Target, the methylamine utilisation protein MauE domain-containing protein (possibly a single domain of it): MKLTTVSAWAMAALLGTSAVNHLRKPEFYYVMVPPELCTDKGGRFGVMTRRQWVLASAAPEALAAVGLLLPGTRKAAATATAAMYVGFTAGHVSALRRAWGPDGSPKARWIHAVRLPLQAPLVAWAWSLRKA

Starting design, a 66-residue minibinder: NEEEIFFLLVAMIDAKLDFEHIKLHIEEETDDDDEEAKEEIQSYHDQYESINKFFLALIEIVLKQQ

Structure prediction before any mutation:
Amino acid sequence: MKLTTVSAWAMAALLGTSAVNHLRKPEFYYVMVPPELCTDKGGRFGVMTRRQWVLASAAPEALAAVGLLLPGTRKAAATATAAMYVGFTAGHVSALRRAWGPDGSPKARWIHAVRLPLQAPLVAWAWSLRKA
Amino acid sequence: NEEEIFFLLVAMIDAKLDFEHIKLHIEEETDDDDEEAKEEIQSYHDQYESINKFFLALIEIVLKQQ
């Protein structure tokens, strides 16, 4: 079995798990949605509510997970995944800003401070799968 | 092969932090004695453990291929 196939399966598992959790309990991820993009927060660039953003993001994650499992769609799915992790960087900046706000906590700060720089290797990983 | 192991370790860390985020959210909304909340946390912990075991199995595959 090729190592790149193993790597694609691993990323598909990560994305699939994330998609499931977005659908089960979107409330867990509201901190990840920049308020500037949310109509329910009066955002300047608001196009959807926080709930709509979280639920809508589950579909691309699920489709990318399936696409990574299929050799014929893997390159496109890997490209989409890299773009999503770049976009998720904004989400982690938003979550980190909130972790330092009135509703924050030291544990929330630690979680998002670590997850933010992890976006870089996640983007690199997804990009590498374009050749899998 | 070192690159693939590194990426699998990144995956394990990200999955753990997502679980810790979920756990924190549940704990902030419930009391220490809330058994339903404990069961919910355990459900997400089991999910994390399953994917973590999967990532560890994949690391073994990578290490065995020369």

The site was a largely helical surface of the target. The binder's first helix lay along the stretch from Lys107 to Trp125 and reached Phe28, while its second followed the stretch from Met1 to Lys25. Much of this surface was nonpolar, with positive charges at Arg24, Lys25, Lys107 and Arg115.

All structures and effects on binding were computed, and none has been tested experimentally. Mutations refer to the binder, and each design was built on and compared with the reference, the best design up to that point.

## Design 1

Grafting E28W, E40R and L58E onto the starting design left its predicted grip on the target about the same. In the second helix, Arg40 replaced a salt bridge to the target's Lys25 with a like-charge approach, and Glu58 kept leucine's contacts with the target's Val6 and Ala10. Trp28, in the first helix, only grazed the target.

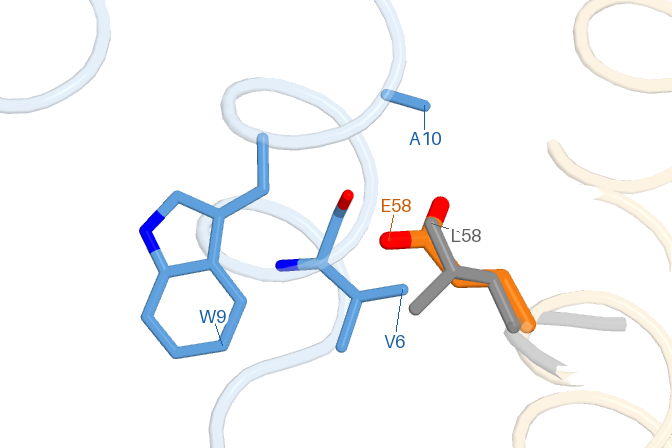
L58E with target residues Val6, Trp9 and Ala10; close-ups show the old side chain in gray, the new one in orange and target residues in blue. In every panel, a dashed line is a polar contact in that particular model; the discussion ignores those that don't recur across predictions.

## Design 2

With L17F, E40Q and F55L, binding was predicted to be comparable. Phe17, midway along the first helix, kept leucine's contacts with the target's Ile111, Val114 and Arg115 and added Trp110. The smaller Leu55 no longer reached the target's Leu14, and Gln40 gave up the salt bridge. Gains and losses may have cancelled, or each may have been minor.

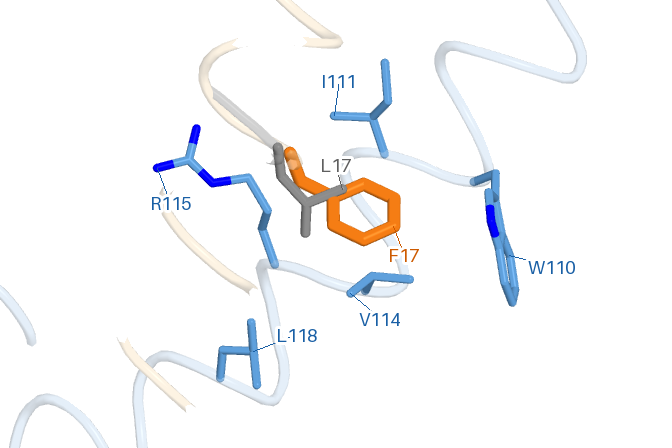
L17F with target residues Trp110, Ile111, Val114 and Arg115.

## Design 3

Predicted affinity following E20G, H21Y and L24V, all in the first helix, was lower. Gly20 lost the salt bridge to the target's Lys107, and Val24 no longer reached its Ala108. Tyr21 lay against the target's Phe28, Ile111 and His112 but lacked histidine's hydrogen bond to the Phe28 backbone. Any of these losses, or glycine's tendency to destabilize helices, could have contributed.

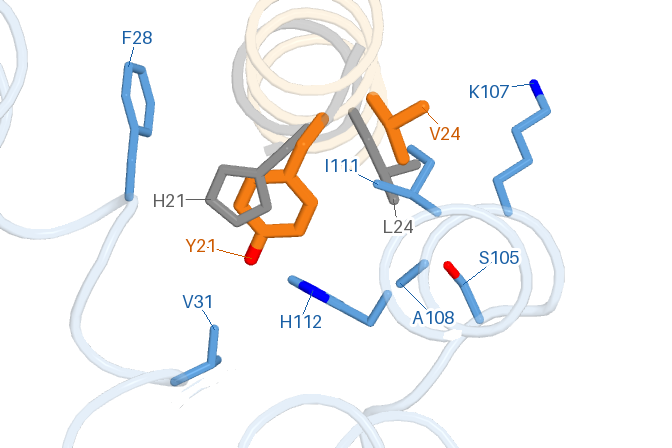
H21Y and L24V with target residues Phe28, Lys107, Ala108, Ile111 and His112.

## Design 4

With Q47G, the design ranked below the reference as a predicted binder. Gln47, in the second helix, had rested against the target's Thr17 and hydrogen-bonded to its Asn21, whereas glycine made no lasting contact. This single mutation suggested that the glutamine's contacts, its support of the helix, or both were useful.

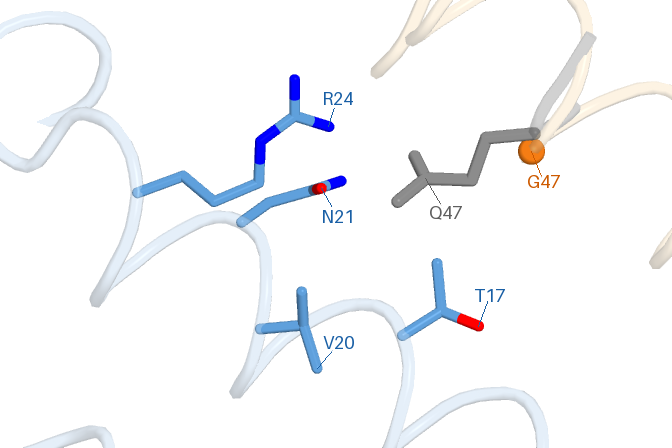
Q47G with target residues Thr17 and Asn21.

## Design 5

With N1Q applied, predicted binding was enhanced. Both asparagine and glutamine, at the binder's N-terminus, only brushed the target's Leu3. The nearby binder residue Glu4 traded a hydrogen bond to the target's Ser7 for contact with Leu3, but these small shifts did not clearly explain the gain. N1Q was carried forward in the new reference.

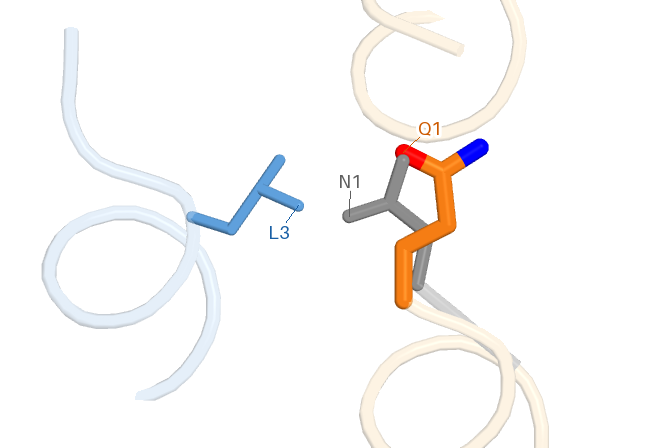
N1Q with target residue Leu3.

## Design 6

Adding E40W, F55Y and Q65Y left the modelled grip essentially unchanged. Trp40 exchanged the salt bridge for packing against the target's Arg24 and Lys25. The hydroxyl-bearing Tyr55 hydrogen-bonded to the target backbone at Ala10 and Leu14, although it lost packing with Leu14. Near the C-terminus, Tyr65 preserved glutamine's contacts with the target's Met1 and Leu3. The reference was retained.

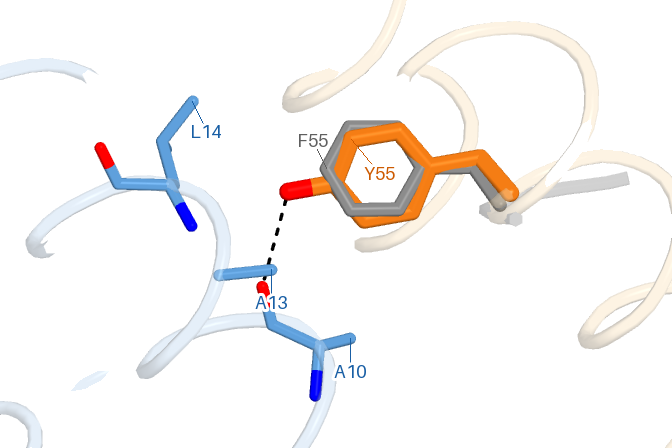
F55Y with target residues Ala10, Ala13 and Leu14.

## Design 7

When H25V, S43D and I51L were made, binding was predicted to be better. Ser43 had hardly reached the target's Arg24, whereas Asp43 formed a salt bridge with it. Leu51 kept isoleucine's contact with the target's Ala13 and added Thr17, and Val25 stayed against its Phe28. The binder's Val10 and Asp14 also gained contact with the target's Leu118.

Charge pairing and a closer nonpolar fit were both plausible causes, but no mutation was tested alone. All three were carried forward in the new reference.

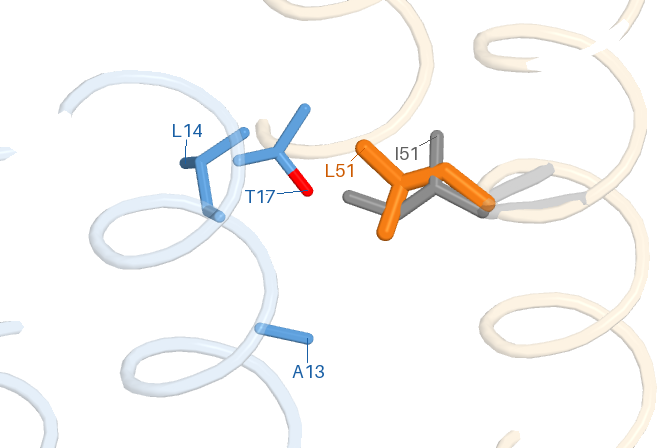
I51L with target residues Ala13, Leu14 and Thr17.

## Design 8

Computed affinity following E40L was about the same. Leucine lost the salt bridge to the target's Lys25 and only skimmed Arg24 and Phe28, while the binder's Tyr48 gained contacts with the target's Thr17 and Asn21. Together with the earlier substitutions at position 40, this suggested that the bridge was dispensable.

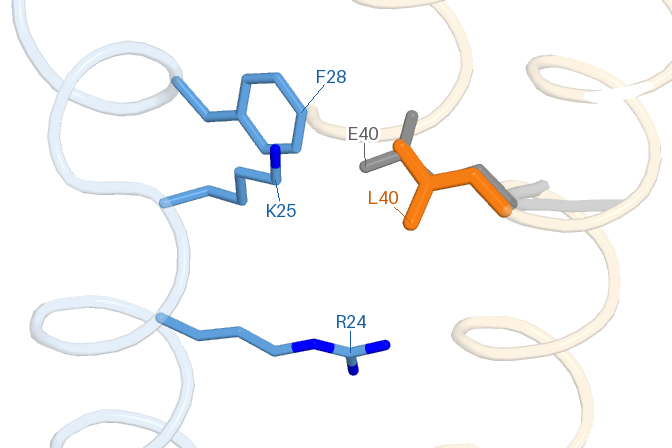
E40L with target residues Arg24, Lys25 and Phe28.

## Design 9

With V10A, D14E and I22M, the binder was predicted to rank below the reference. Val10, in the first helix, had nestled against the target's Leu118, Pro121 and Leu122, a nonpolar patch that alanine scarcely reached. Glu14 kept the salt bridge to the target's Arg115 and added Leu14 and Leu122, while Met22 kept the target's Phe28 and added Asn21. The shortened side chain at position 10 was the likeliest cause, though not isolated here.

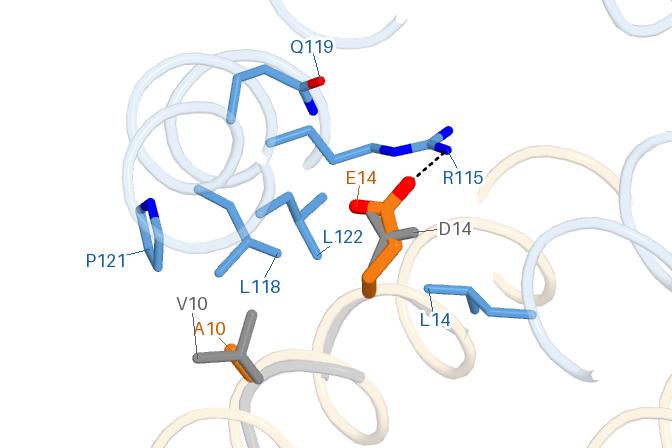
D14E and V10A with target residues Leu14, Arg115, Leu118, Pro121 and Leu122.

## Design 10

With F54Y applied, predicted binding was maintained. This second-helix ring remained against the target's Ala13 but lost contact with Trp9. Neither that contact nor the added hydroxyl appeared to matter much, and Phe54 was kept.

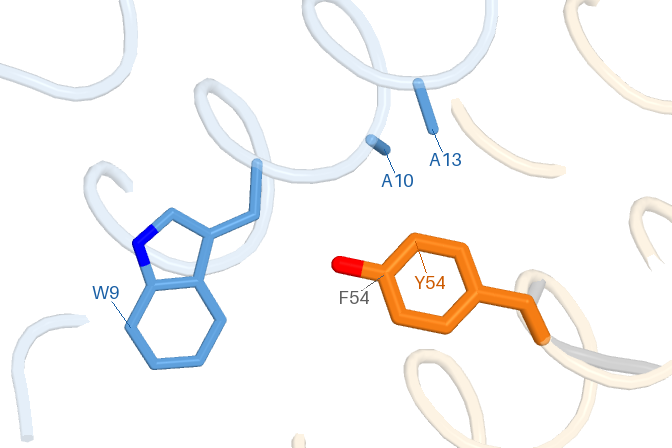
F54Y with target residues Trp9 and Ala13.

## Design 11

Grafting E28K onto the reference had little effect on its predicted grip. Glu28 had only grazed the target's Ser105, and lysine instead hydrogen-bonded to the target backbone at Asp103. Tolerance of a charge reversal suggested that this position lay at the margin of the interface.

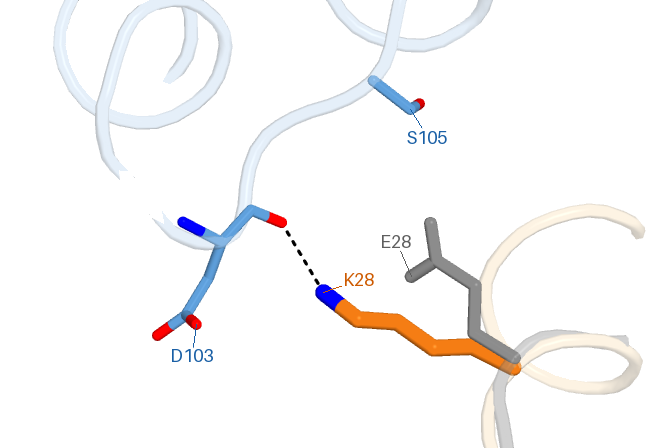
E28K with target residues Asp103 and Ser105.

## Design 12

With E4F, E28H and L58F, binding was expected to be poorer. Phe4 extended glutamate's contact with the target's Leu3 to Val6 and Ser7, Phe58 kept leucine's contacts, and His28 remained peripheral. Elsewhere, the binder's Val10 and Asp14 lost the target's Leu118, and its Gln65 lost the hydrogen bond to the target's Met1. The added rings may have shifted how the helices sat.

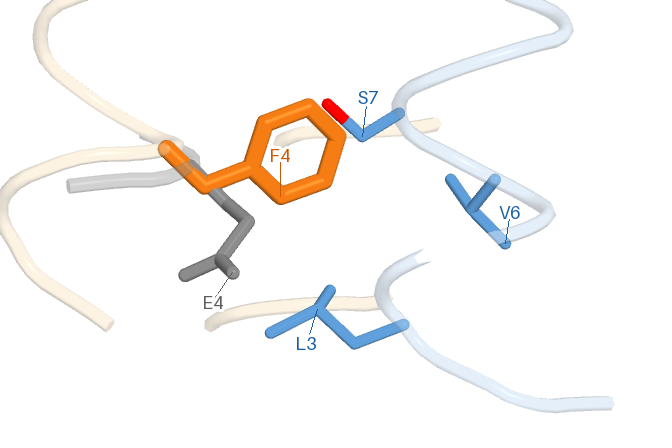
E4F with target residues Leu3, Val6 and Ser7.

## Design 13

Modelled affinity following D14E, S50A and L51V was essentially unchanged. Glu14 again preserved the salt bridge to the target's Arg115 and reached Leu14 and Leu122. Val51 kept the target's Thr17 but lost Ala13, and position 50 made no sustained contact with either side chain. Either acid therefore seemed acceptable at position 14, pointing away from D14E as the cause of the decline in design 9.

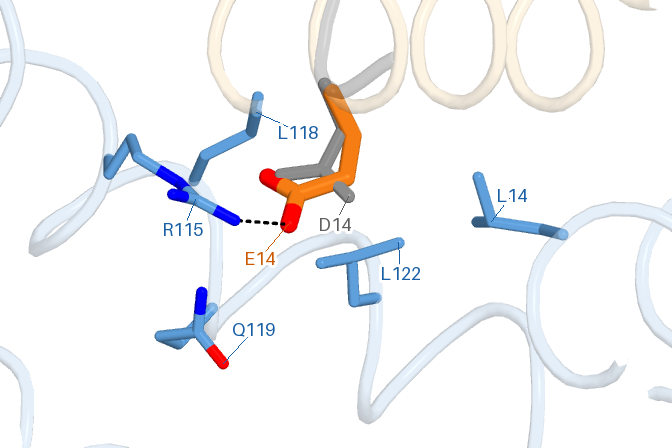
D14E with target residues Leu14, Arg115, Leu118 and Leu122.

## Design 14

With L17Y, H21E and Q47M, the design fell below the reference in predicted binding. Tyr17 added a hydrogen bond to the target's Trp110. Glu21 bonded to the target's His112 and Arg115 but gave up histidine's contacts with the Phe28 backbone and Ile111. Met47 kept the target's Thr17 but lost the hydrogen bond to Asn21. The new polar contacts may not have repaid these losses, which echoed designs 3 and 4.

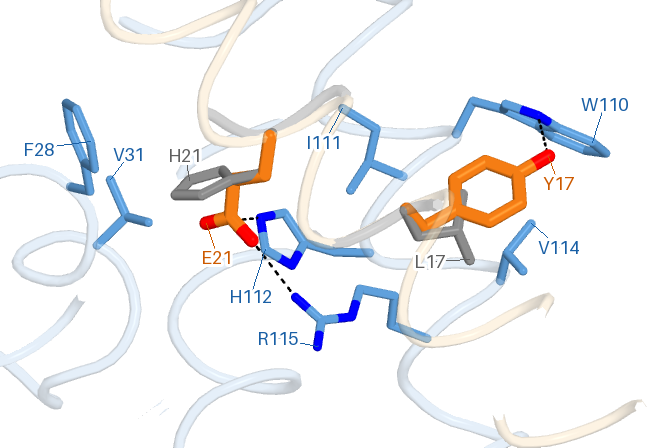
H21E and L17Y with target residues Phe28, Trp110, Ile111, His112 and Arg115.

## Design 15

With V10A applied alone, predicted binding was reduced. Alanine retained the target's Pro121 but lost Leu118 and Leu122, and the binder's Asp14 also lost Leu118. Valine's branched side chain probably filled this patch better, and its removal could account for the result of design 9.

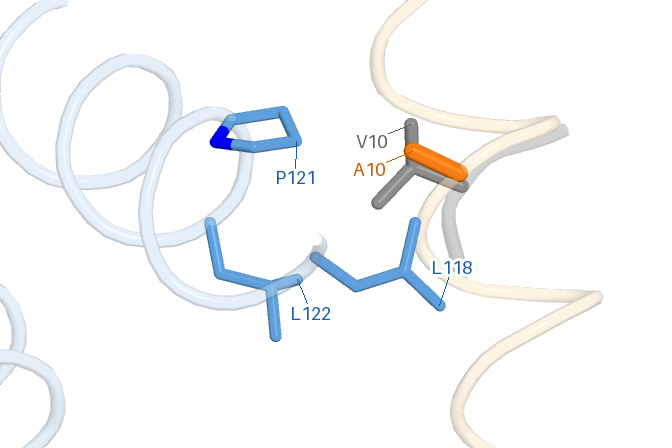
V10A with target residues Leu118, Pro121 and Leu122.

## Design 16

Introducing Q1V, F55L and Q65W loosened the predicted grip. Trp65 spread across the target's Met1, Lys2, Leu3 and Val6 but lost the backbone hydrogen bond. Leu55 again lost the target's Leu14, and Val1, like glutamine, hardly met the target. The binder's Val10 and Asp14 also lost the target's Leu118. F55L had been tolerated in design 2, so the terminal mutations or the combination may have been responsible.

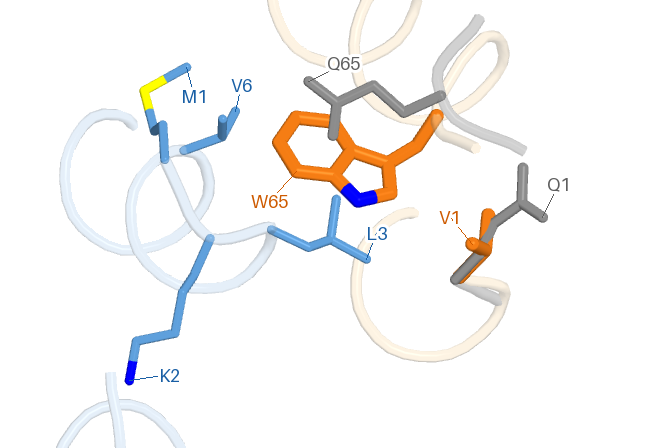
Q65W and Q1V with target residues Met1, Lys2, Leu3 and Val6.

## Design 17

When E20S, F55Y and Q65E were made, predicted binding was comparable. Ser20 stayed against the target's Ile111 but lost the salt bridge to Lys107, while the binder's Lys23 no longer lay near that like charge. Tyr55 repeated its backbone hydrogen bonds, and Glu65 kept the target's Leu3 without bonding to Met1. Neither lost polar interaction appeared essential in this combination.

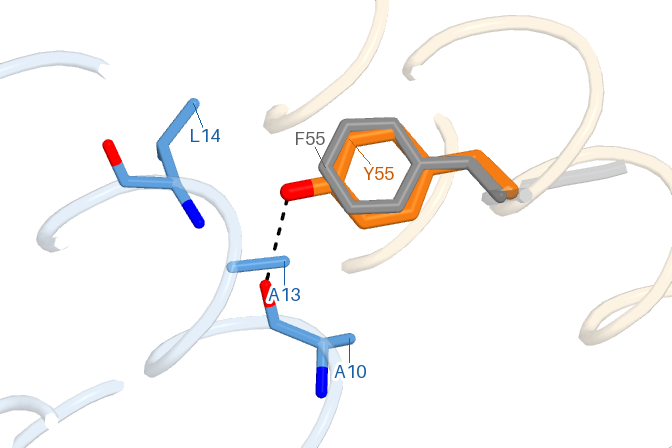
F55Y with target residues Ala10, Ala13 and Leu14.

## Design 18

Predicted affinity following E28L, Y44K and L58Y was far lower. Lys44 hydrogen-bonded to the target's Asn21 but lost tyrosine's packing against Asn21 and Phe28, and it added positive charge to a helix facing the target's Arg24 and Lys25. Tyr58 kept the target's Val6 but lost Ala10, and Leu28 made no stable contact. Since position 28 had tolerated other changes, the two second-helix mutations were the likelier causes, though their effects were not separated.

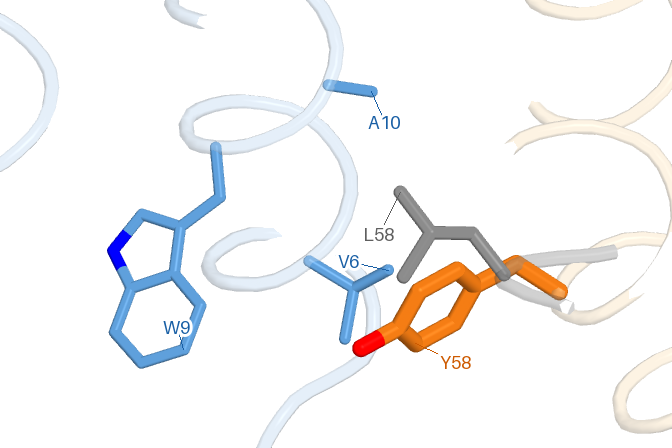
L58Y with target residues Val6, Trp9 and Ala10.

## The best design and the target's preferences

Design 7 was the best overall, carrying N1Q, H25V, S43D and I51L. It was predicted to bind better than the starting design, and its interface was modelled with confidence.

Final sequence: QEEEIFFLLVAMIDAKLDFEHIKLVIEEETDDDDEEAKEEIQDYHDQYESLNKFFLALIEIVLKQQ

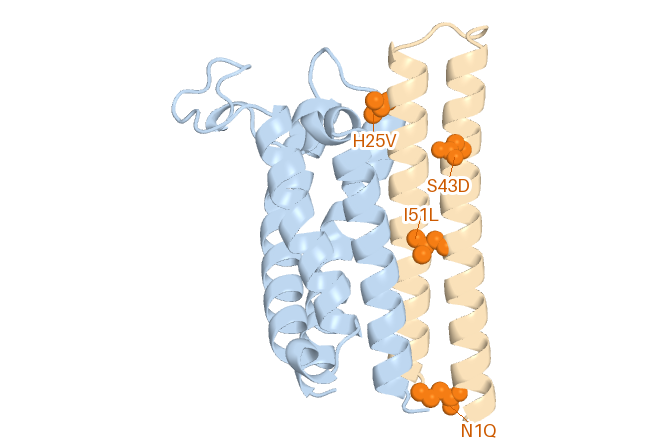
The final complex, with the target in pale blue, the binder in pale orange and side chains that differ from the start as orange spheres.

The predictions favored nonpolar coverage by both helices, supported by selected polar contacts. Single mutations gave the clearest evidence, favoring valine over alanine at binder position 10, against the target's Leu118, Pro121 and Leu122, and glutamine over glycine at 47, against Thr17 and Asn21. Glutamine was also preferred to asparagine at position 1, for unclear reasons.

Combined mutations gave weaker support for histidine at 21 and tyrosine at 44, both beside the target's Phe28, and for the set of Val25, Asp43 and Leu51, with the acid facing the target's Arg24. Either acid at 14 paired with the target's Arg115, and leucine or phenylalanine at 17 covered its Ile111 and Val114. The binder's Phe6, Phe7 and Asp18 also contributed contacts but were never varied.

Positions 28 and 40 were permissive, and tyrosine was tolerated at 54 and 55. The predictions argued against shrinking Val10 or Gln47 and, less directly, against replacing His21 or Tyr44 or placing an aromatic ring at 58. Extra contacts from larger side chains did not by themselves improve predicted binding.